# Fitting a nanobody to a DUF2442 protein

How can a binder cover oily side chains without stranding the polar groups beside them? Burying a hydrophobic surface is favorable, but a charge or hydrogen-bond donor that loses its water needs a new partner. This site poses that problem across helices, loops and a short strand, where nonpolar residues mingle with acids and bases.

The target is a DUF2442 domain-containing protein from Bradyrhizobium, possibly just one domain of it, and the binder is a nanobody (VHH). All structures and binding effects here are computed, and none is measured.

Target sequence: MEVHRANKGEAGFPLIASVEPVMFGVLRIVFDDGYEGVLDLRSVMGKGIWQNIRTREDFFEVELEQFGSHLSWPRGNGVTELPADGVRVACERQEMLLRSMRW

Starting nanobody: QVQLQESGGGLVQAGGSLRLSCVASGRTLSDGDNVWFRQAPGKERKFVAAIVFGVPIYAESVKGRFTISRDNAKNTVHLQMNSLKPEDTAVYYCHSVSYSDGEDYWGKGTQVTVSS

Modelled complex:
Amino acid sequence: MEVHRANKGEAGFPLIASVEPVMFGVLRIVFDDGYEGVLDLRSVMGKGIWQNIRTREDFFEVELEQFGSHLSWPRGNGVTELPADGVRVACERQEMLLRSMRW
Amino acid sequence: QVQLQESGGGLVQAGGSLRLSCVASGRTLSDGDNVWFRQAPGKERKFVAAIVFGVPIYAESVKGRFTISRDNAKNTVHLQMNSLKPEDTAVYYCHSVSYSDGEDYWGKGTQVTVSS
Repeated sequence: MEVHRANKGEAGFPLIASVEPVMFGVLRIVFDDGYEGVLDLRSVMGKGIWQNIRTREDFFEVELEQFGSHLSWPRGNGVTELPADGVRVACERQEMLLRSMRW
Repeated sequence: QVQLQESGGGLVQAGGSLRLSCVASGRTLSDGDNVWFRQAPGKERKFVAAIVFGVPIYAESVKGRFTISRDNAKNTVHLQMNSLKPEDTAVYYCHSVSYSDGEDYWGKGTQVTVSS
């Protein structure tokens, strides 16, 4: 999938600097603006666009595409990709929910 | 309870357009992934397009021809299909997976037939 992000540098939108799968369905992600997040995808593994990502080994094959613009999974058969802006929003949403539960 | 209802399918000549809709009840579509799949007779169900964390993603075979969108006020996901080809003939299914509980739901499907 081509993601034409003509605005990727405009509003200071950060790119992914690194990704680390830490367990099946869970990623640790660092963005080039210094934000560090955890993305918990366990609830959707094996469903929807994740239909072909069914094992820890499948999930751990995640690749950071050139320049940090998106993540892709080889086992995803061209379907399982996450653009950096979507990953950032998801990380921030999950962080916000966790904070609200503590309070 | 959650229901997904597709509409907008039909018979169209090659080069034509159709707009599919999927209306959800009992679930807010923006709280999960929204996916269109299609299944031709005798073949596996295949991904067409999705909205994942609010971002559209397309299968290579439909990129540039199909557009997925979501109307949150009407709790509806649309698939605009332009430049239709006979190989787009299939039953199209709406699918939703909730981020909060992992429950997924399928619509019953709508038939799209593209004649040459």

Numbering runs sequentially along each chain, without an antibody scheme. Every mutation is in the nanobody and is made on the template, the best design so far. The first template is the starting nanobody, which has no reliably modelled position on the target.

## Trial 1: I57→V and D104→N

What comes of trimming an isoleucine in CDR2 and neutralizing an aspartate in CDR3? The pair is expected to hurt binding and is dropped. Neither design docks convincingly, so no contact can explain the loss.

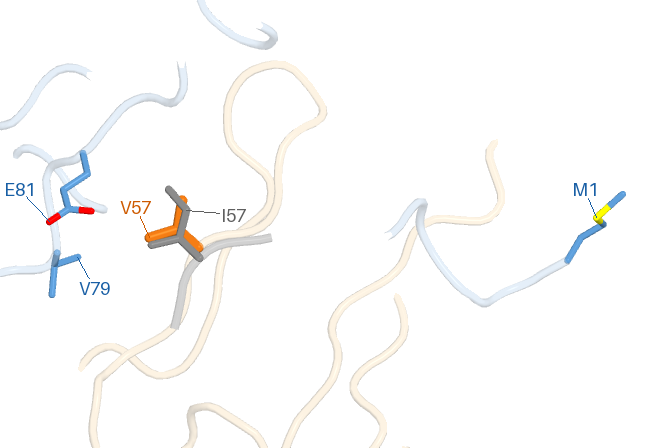
I57→V near target M1, V79 and E81, with the old side chain gray, the new one orange and target residues blue. Each close-up shows one of several predicted models, with close polar atoms joined by dashes; only those that persist from model to model count as bonds in the text.

## Trial 2: Y99→F and D104→E

Does CDR3 benefit from removing a hydroxyl and lengthening an acid? Predicted binding diminishes, and the template stays. Both substitutions are conservative, but without a dependable pose their effects cannot be traced.

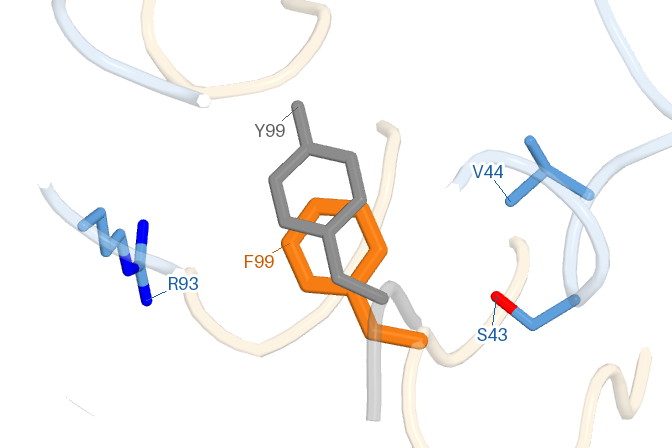
Y99→F with target S43, V44 and R93.

## Trial 3: V55→Y and Y99→M

What if CDR2 gains an aromatic ring while CDR3 trades one for a flexible chain? Binding is predicted to stay about level, and the pair is not kept. The pose remains uncertain, and the mutations could be individually neutral or could offset each other.

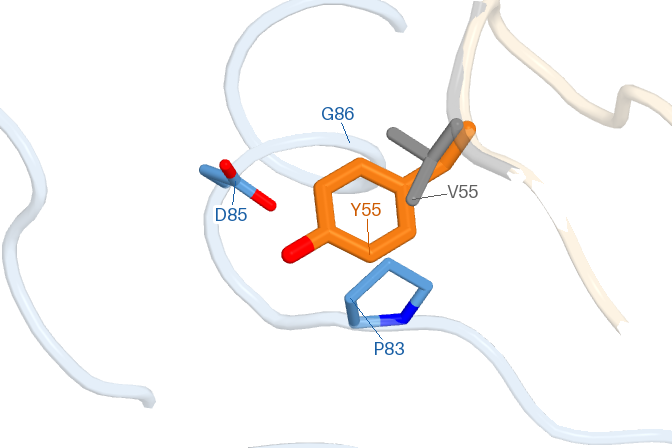
V55→Y with target P83, D85 and G86.

## Trial 4: A50→L and G102→A

How do two small residues, in CDR2 and CDR3, respond to enlargement? This is expected to hurt binding, so the template stands. Leucine needs more room and alanine restricts the backbone more than glycine, but no reliable complex shows whether either matters.

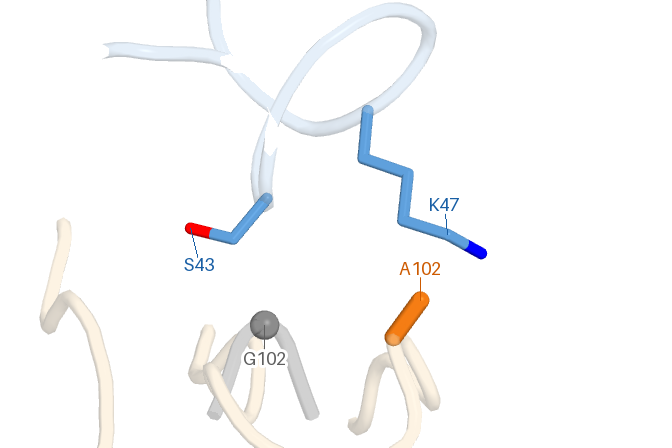
G102→A with target S43 and K47.

## Trial 5: I57→Y

Does CDR2 position 57 suit a tyrosine? The mutation is predicted to diminish binding and is discarded. Here the cost belongs to a single change, from a branched aliphatic chain to a polar-tipped ring, though the unsettled pose hides the cause.

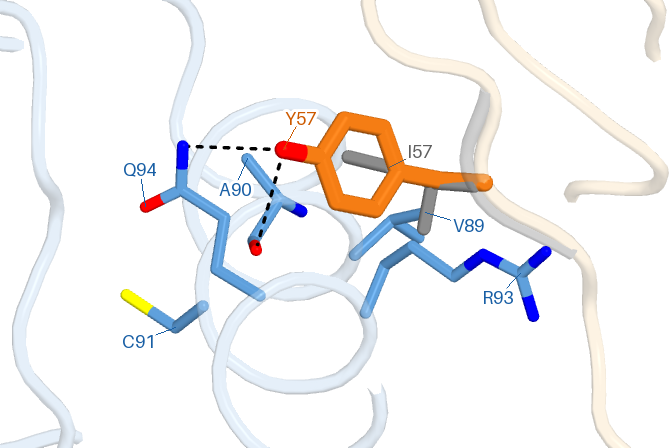
I57→Y with target V89, A90, R93 and Q94, the old binder laid onto the new pose.

## Trial 6: I57→W

How does tryptophan fare in the same place? It too is expected to hurt, and isoleucine stays. There are still no trustworthy contacts, but the two results suggest that this position disfavors large rings.

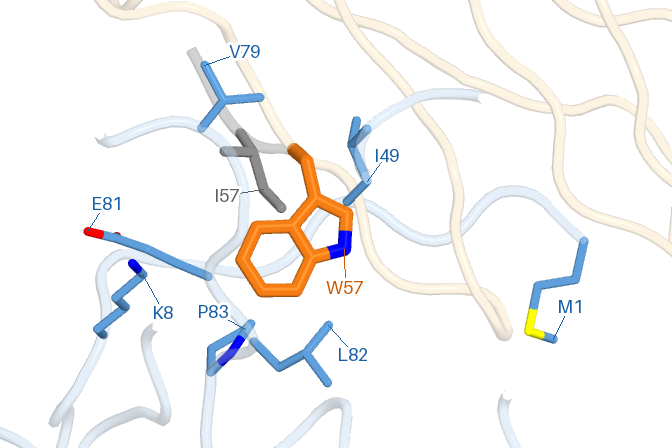
I57→W with target residues including I49, V79, E81 and P83.

## Trial 7: D33→G and A50→L

What happens when CDR1 loses an acidic side chain and CDR2 gains a leucine? Predicted binding falls, and neither is kept. Docking remains unresolved. A50→L has now appeared in two losing pairs, which casts suspicion on it without isolating it.

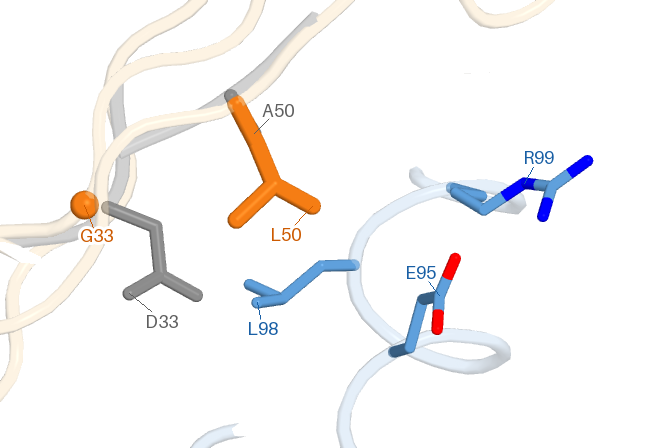
A50→L and D33→G with target E95, L98 and R99, the old binder laid onto the new pose.

## Trial 8: S30→L

Does a hydrophobic side chain in CDR1 make a difference? Little change in binding is predicted, and serine remains. Neither version settles onto the target, so there is no evidence that the leucine finds anything to cover.

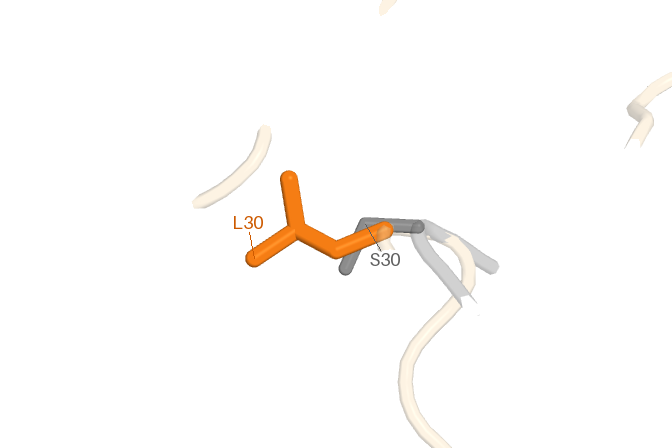
S30→L, with no target residue close enough to be drawn.

## Trial 9: V55→S and S100→D

What follows from putting a hydroxyl in CDR2 and an acid in CDR3? The pair is predicted to boost binding, and this design becomes the template.

A credible pose now emerges. The binder's S55 hydrogen-bonds to target D85, something valine's side chain cannot do, while binder D100 has no lasting contact. Serine is the more obvious explanation, but the mutations arrive together and either may contribute.

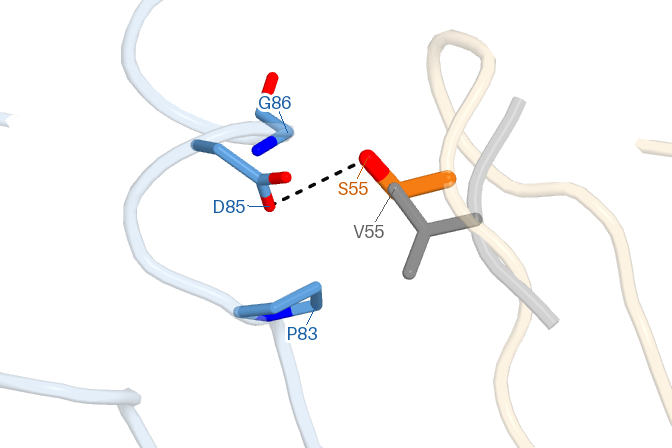
V55→S with target P83, D85 and G86.

## Trial 10: D33→Y

Can CDR1 position 33 take a ring in place of its acid? The mutation is expected to hurt binding severely and is rejected. Aspartate only grazes target V44 and W50, yet with tyrosine the whole pose becomes unreliable. The ring may be too bulky, or the carboxylate may matter more than its light contact suggests.

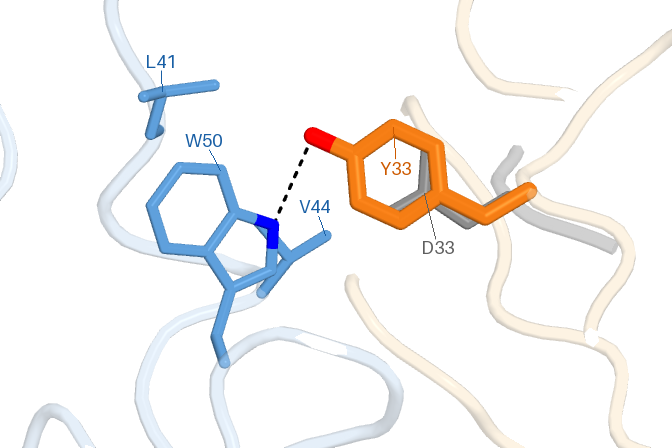
D33→Y with target L41, V44 and W50.

## Trial 11: V52→T and G102→D

What do a hydroxyl in CDR2 and another acid in CDR3 bring? Together they are predicted to diminish binding, leaving the template in place.

The binder's V52 rests against target I49 and L82, whereas threonine keeps only I49. Swapping a methyl for a hydroxyl plausibly suits this oily patch poorly, though G102→D may share the blame. Position 102 retains its backbone hydrogen bond to target K47. New contacts, from binder V97 to target K47 and from the binder's S98 backbone to target S43, do not compensate.

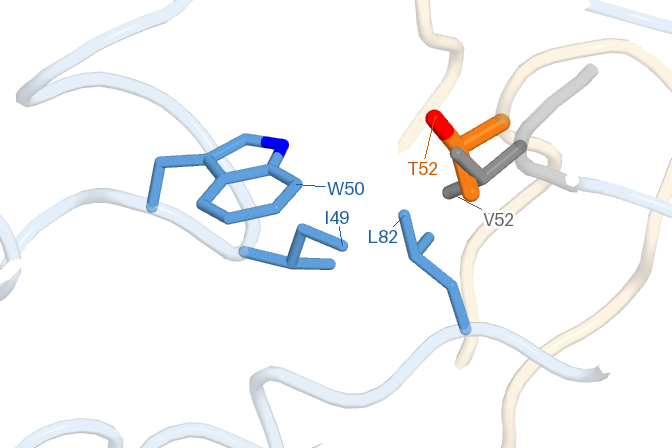
V52→T with target I49, W50 and L82.

## Trial 12: I57→L

Does it matter where the side chain at 57 branches? Predicted binding is essentially unchanged, and isoleucine is retained. It lies against target E81 and P83, while leucine brushes those two, I49 and V79 more lightly. Binder V97 also gains contact with target K47. A medium aliphatic chain seems adequate here, consistent with the earlier cost of large rings.

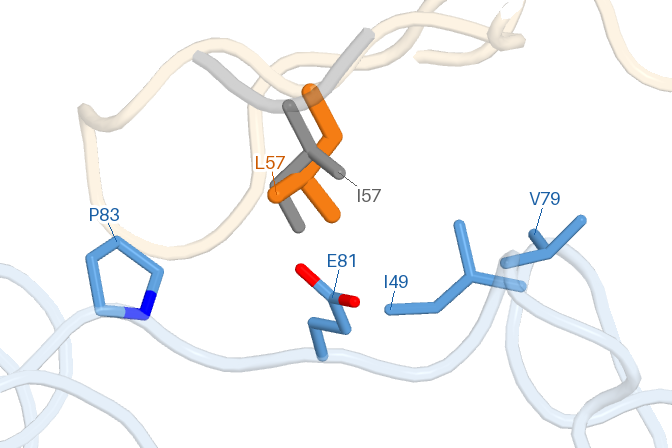
I57→L with target I49, V79, E81 and P83.

## Trial 13: S55→V and Y99→L

What if valine returns to CDR2 while a CDR3 tyrosine becomes leucine? A steep drop in binding is predicted, and both mutations are discarded.

In the template, S55 bonds to target D85, and Y99 leans on target V44 while its backbone bonds to target S43. The mutant has no dependable pose. Losing the serine hydroxyl is a plausible cause, but the missing ring could also matter.

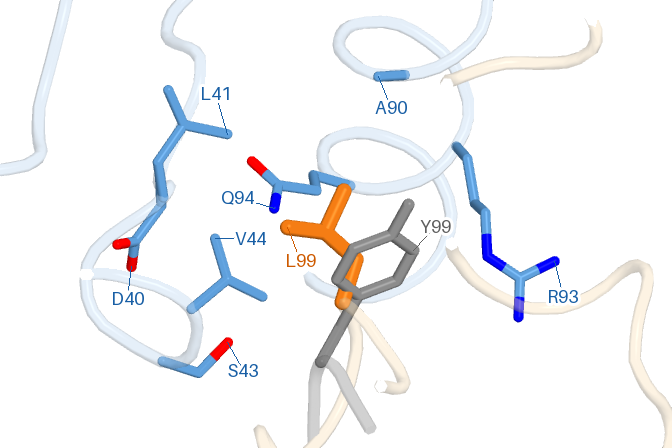
Y99→L with target residues including S43, V44, A90 and R93.

## Trial 14: D33→E

What does one extra methylene do for the CDR1 acid? It is expected to help binding, and E33 enters the template. Where aspartate merely skims target V44 and W50, glutamate forms a hydrogen bond to W50. The charge is the same and nothing else is mutated, so the likely advantage is reach: the longer chain can bring its carboxylate to the tryptophan's donor.

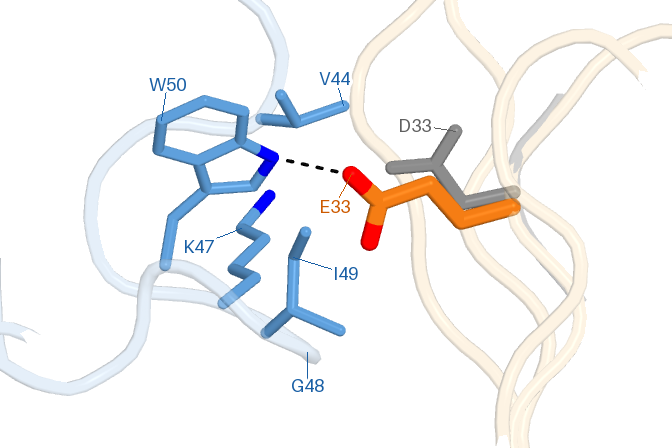
D33→E with target V44, I49 and W50.

## Trial 15: E33→D and D100→N

How does the design respond to shortening that acid and neutralizing one in CDR3? This is predicted to diminish binding, so E33 and D100 stay.

The hydrogen bond to target W50 gives way to faint contact with I49 and W50. Binder F47, V52 and F53 lose their packing against target I49, L82 and L39 respectively, although binder I57 gains target E81. Neither residue at 100 engages the target steadily. The result fits the case for reach at 33, without clearing D100→N.

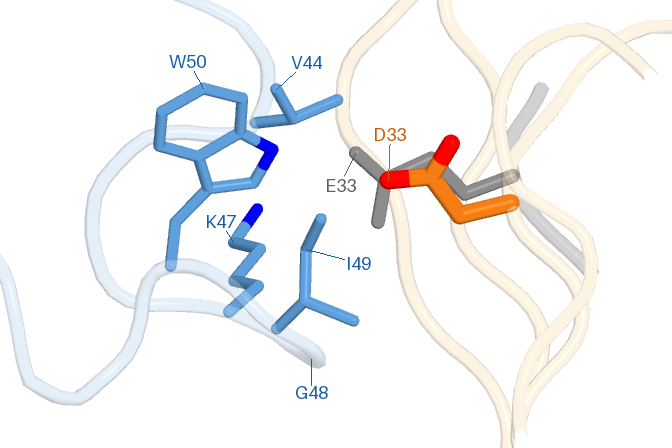
E33→D with target V44, I49 and W50.

## Trial 16: S55→T and E103→D

Are an added methyl in CDR2 and a shorter acid in CDR3 interchangeable with the originals? The pair is expected to hurt binding and is set aside.

Threonine still sits against target P83 but lacks serine's hydrogen bond to D85, and binder F53 loses target G86. Either acid at 103 only grazes target K47. Threonine's branch may turn its hydroxyl away from D85, though the pairing leaves this unproven.

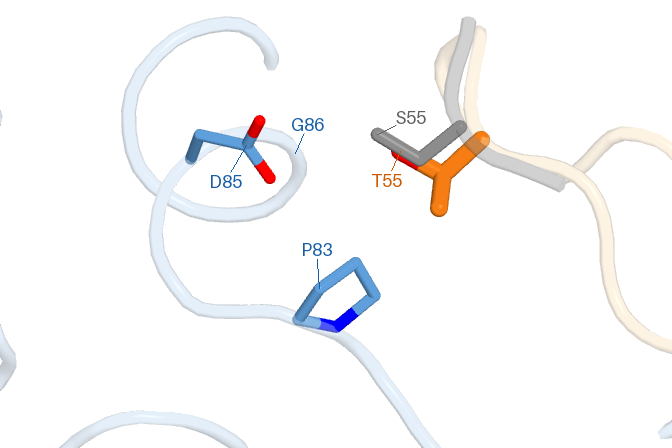
S55→T with target P83, D85 and G86.

## Trial 17: E33→N and H95→T

What results from a short amide in CDR1 and a threonine at the base of CDR3? Predicted binding falls sharply, and the template is kept. E33 bonds to target W50 and H95 lightly touches target G48, but the mutant cannot be placed with confidence. Asparagine lacks both the length and the charge of glutamate; replacing histidine could also disturb the loop.

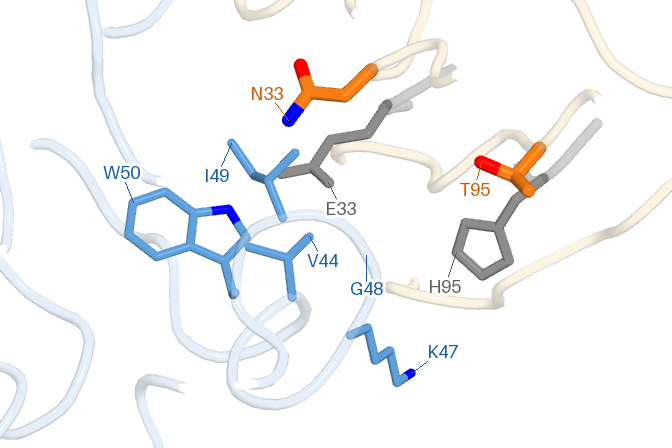
E33→N and H95→T with target K47, G48, I49 and W50.

## Trial 18: A50→V and S55→T

How does CDR2 handle two new branched side chains? They are expected to hurt binding greatly, and neither is carried forward.

The template's A50 just reaches target I49, and its S55 meets target P83 and D85. The mutant loses its defined pose. Since T55 still allowed one in trial 16, crowding at 50 may add to the damage, but no trial tests it alone.

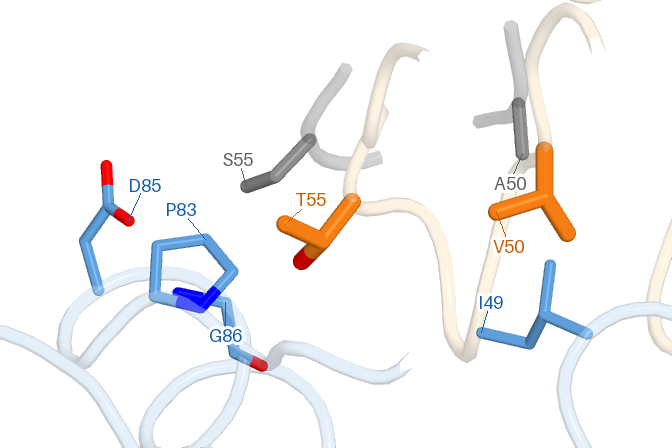
S55→T and A50→V with target I49, P83, D85 and G86.

## Trial 19: F53→Y and S98→G

What happens when a CDR2 ring gains a hydroxyl and a CDR3 serine loses its side chain? The combination is predicted to boost binding and becomes the template.

F53 contacts target L39, L41, G86 and A90. Tyrosine keeps G86 and A90 but exchanges the leucines for V89 and R93, lying along the helix where its polar tip may be better accommodated. Position 98 skims target S43 and V44 as before, though glycine may free the loop.

Elsewhere, binder S55 gains a hydrogen bond to the backbone of target G86, I57 meets target E81, and Y99 shifts from target V44 to R93. Binder F37 and F47 lose target G48 and I49 respectively. Neither mutation can claim this rearrangement alone.

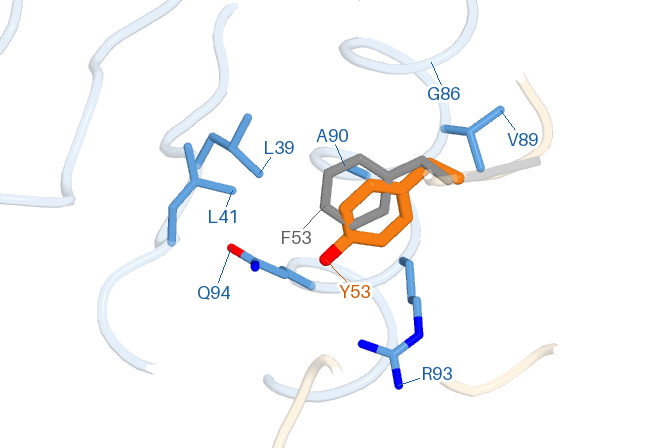
F53→Y with target L39, L41, G86, V89, A90 and R93.

## What this target wants

The best design is that of trial 19, carrying D33→E, F53→Y, V55→S, S98→G and S100→D. It is predicted to bind far better than the start, with a moderately confident interface.

Final nanobody: QVQLQESGGGLVQAGGSLRLSCVASGRTLSDGENVWFRQAPGKERKFVAAIVYGSPIYAESVKGRFTISRDNAKNTVHLQMNSLKPEDTAVYYCHSVGYDDGEDYWGKGTQVTVSS

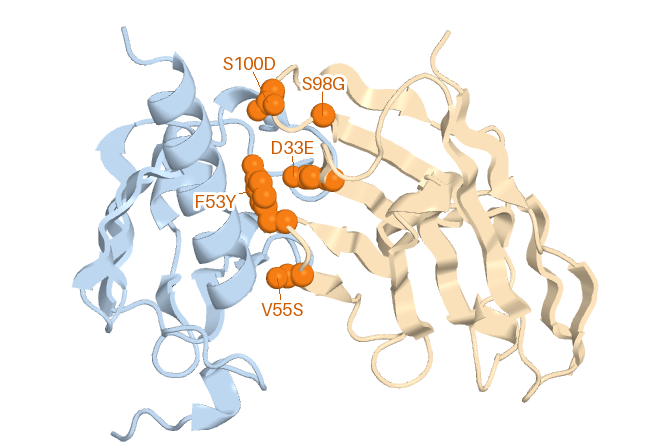
The whole final complex, target pale blue and binder pale orange, with side chains that differ from the start as orange spheres.

The predictions favor polar groups of the proper length and shape. Binder position 33 prefers glutamate, which hydrogen-bonds to target W50 and the backbone of I49. Position 55 favors a small serine, which sits against target P83 and bonds to D85 and the backbone of G86.

Packing surrounds these bonds. In CDR2, nonpolar V52 covers target I49 and L82, aromatic Y53 follows the helix from G86 to R93, and a medium aliphatic chain at 57 meets E81. The binder's framework rings F37 and F47 rest on target Q51 and V79.

CDR3 bonds through its backbone, from Y99 to target S43 and from G102 to target K47. Binder V97 lies against target V44 and K47, and binder D104 against K47. Target R93 meets the binder's Y99 and forms a salt bridge with its D100, which argues for an acid there.

The predictions most clearly disfavor tyrosine or the shorter aspartate at binder position 33, and large rings at 57. On the weaker evidence of paired mutations, they also discourage enlarging A50, making position 52 polar, and replacing S55 with a branched side chain.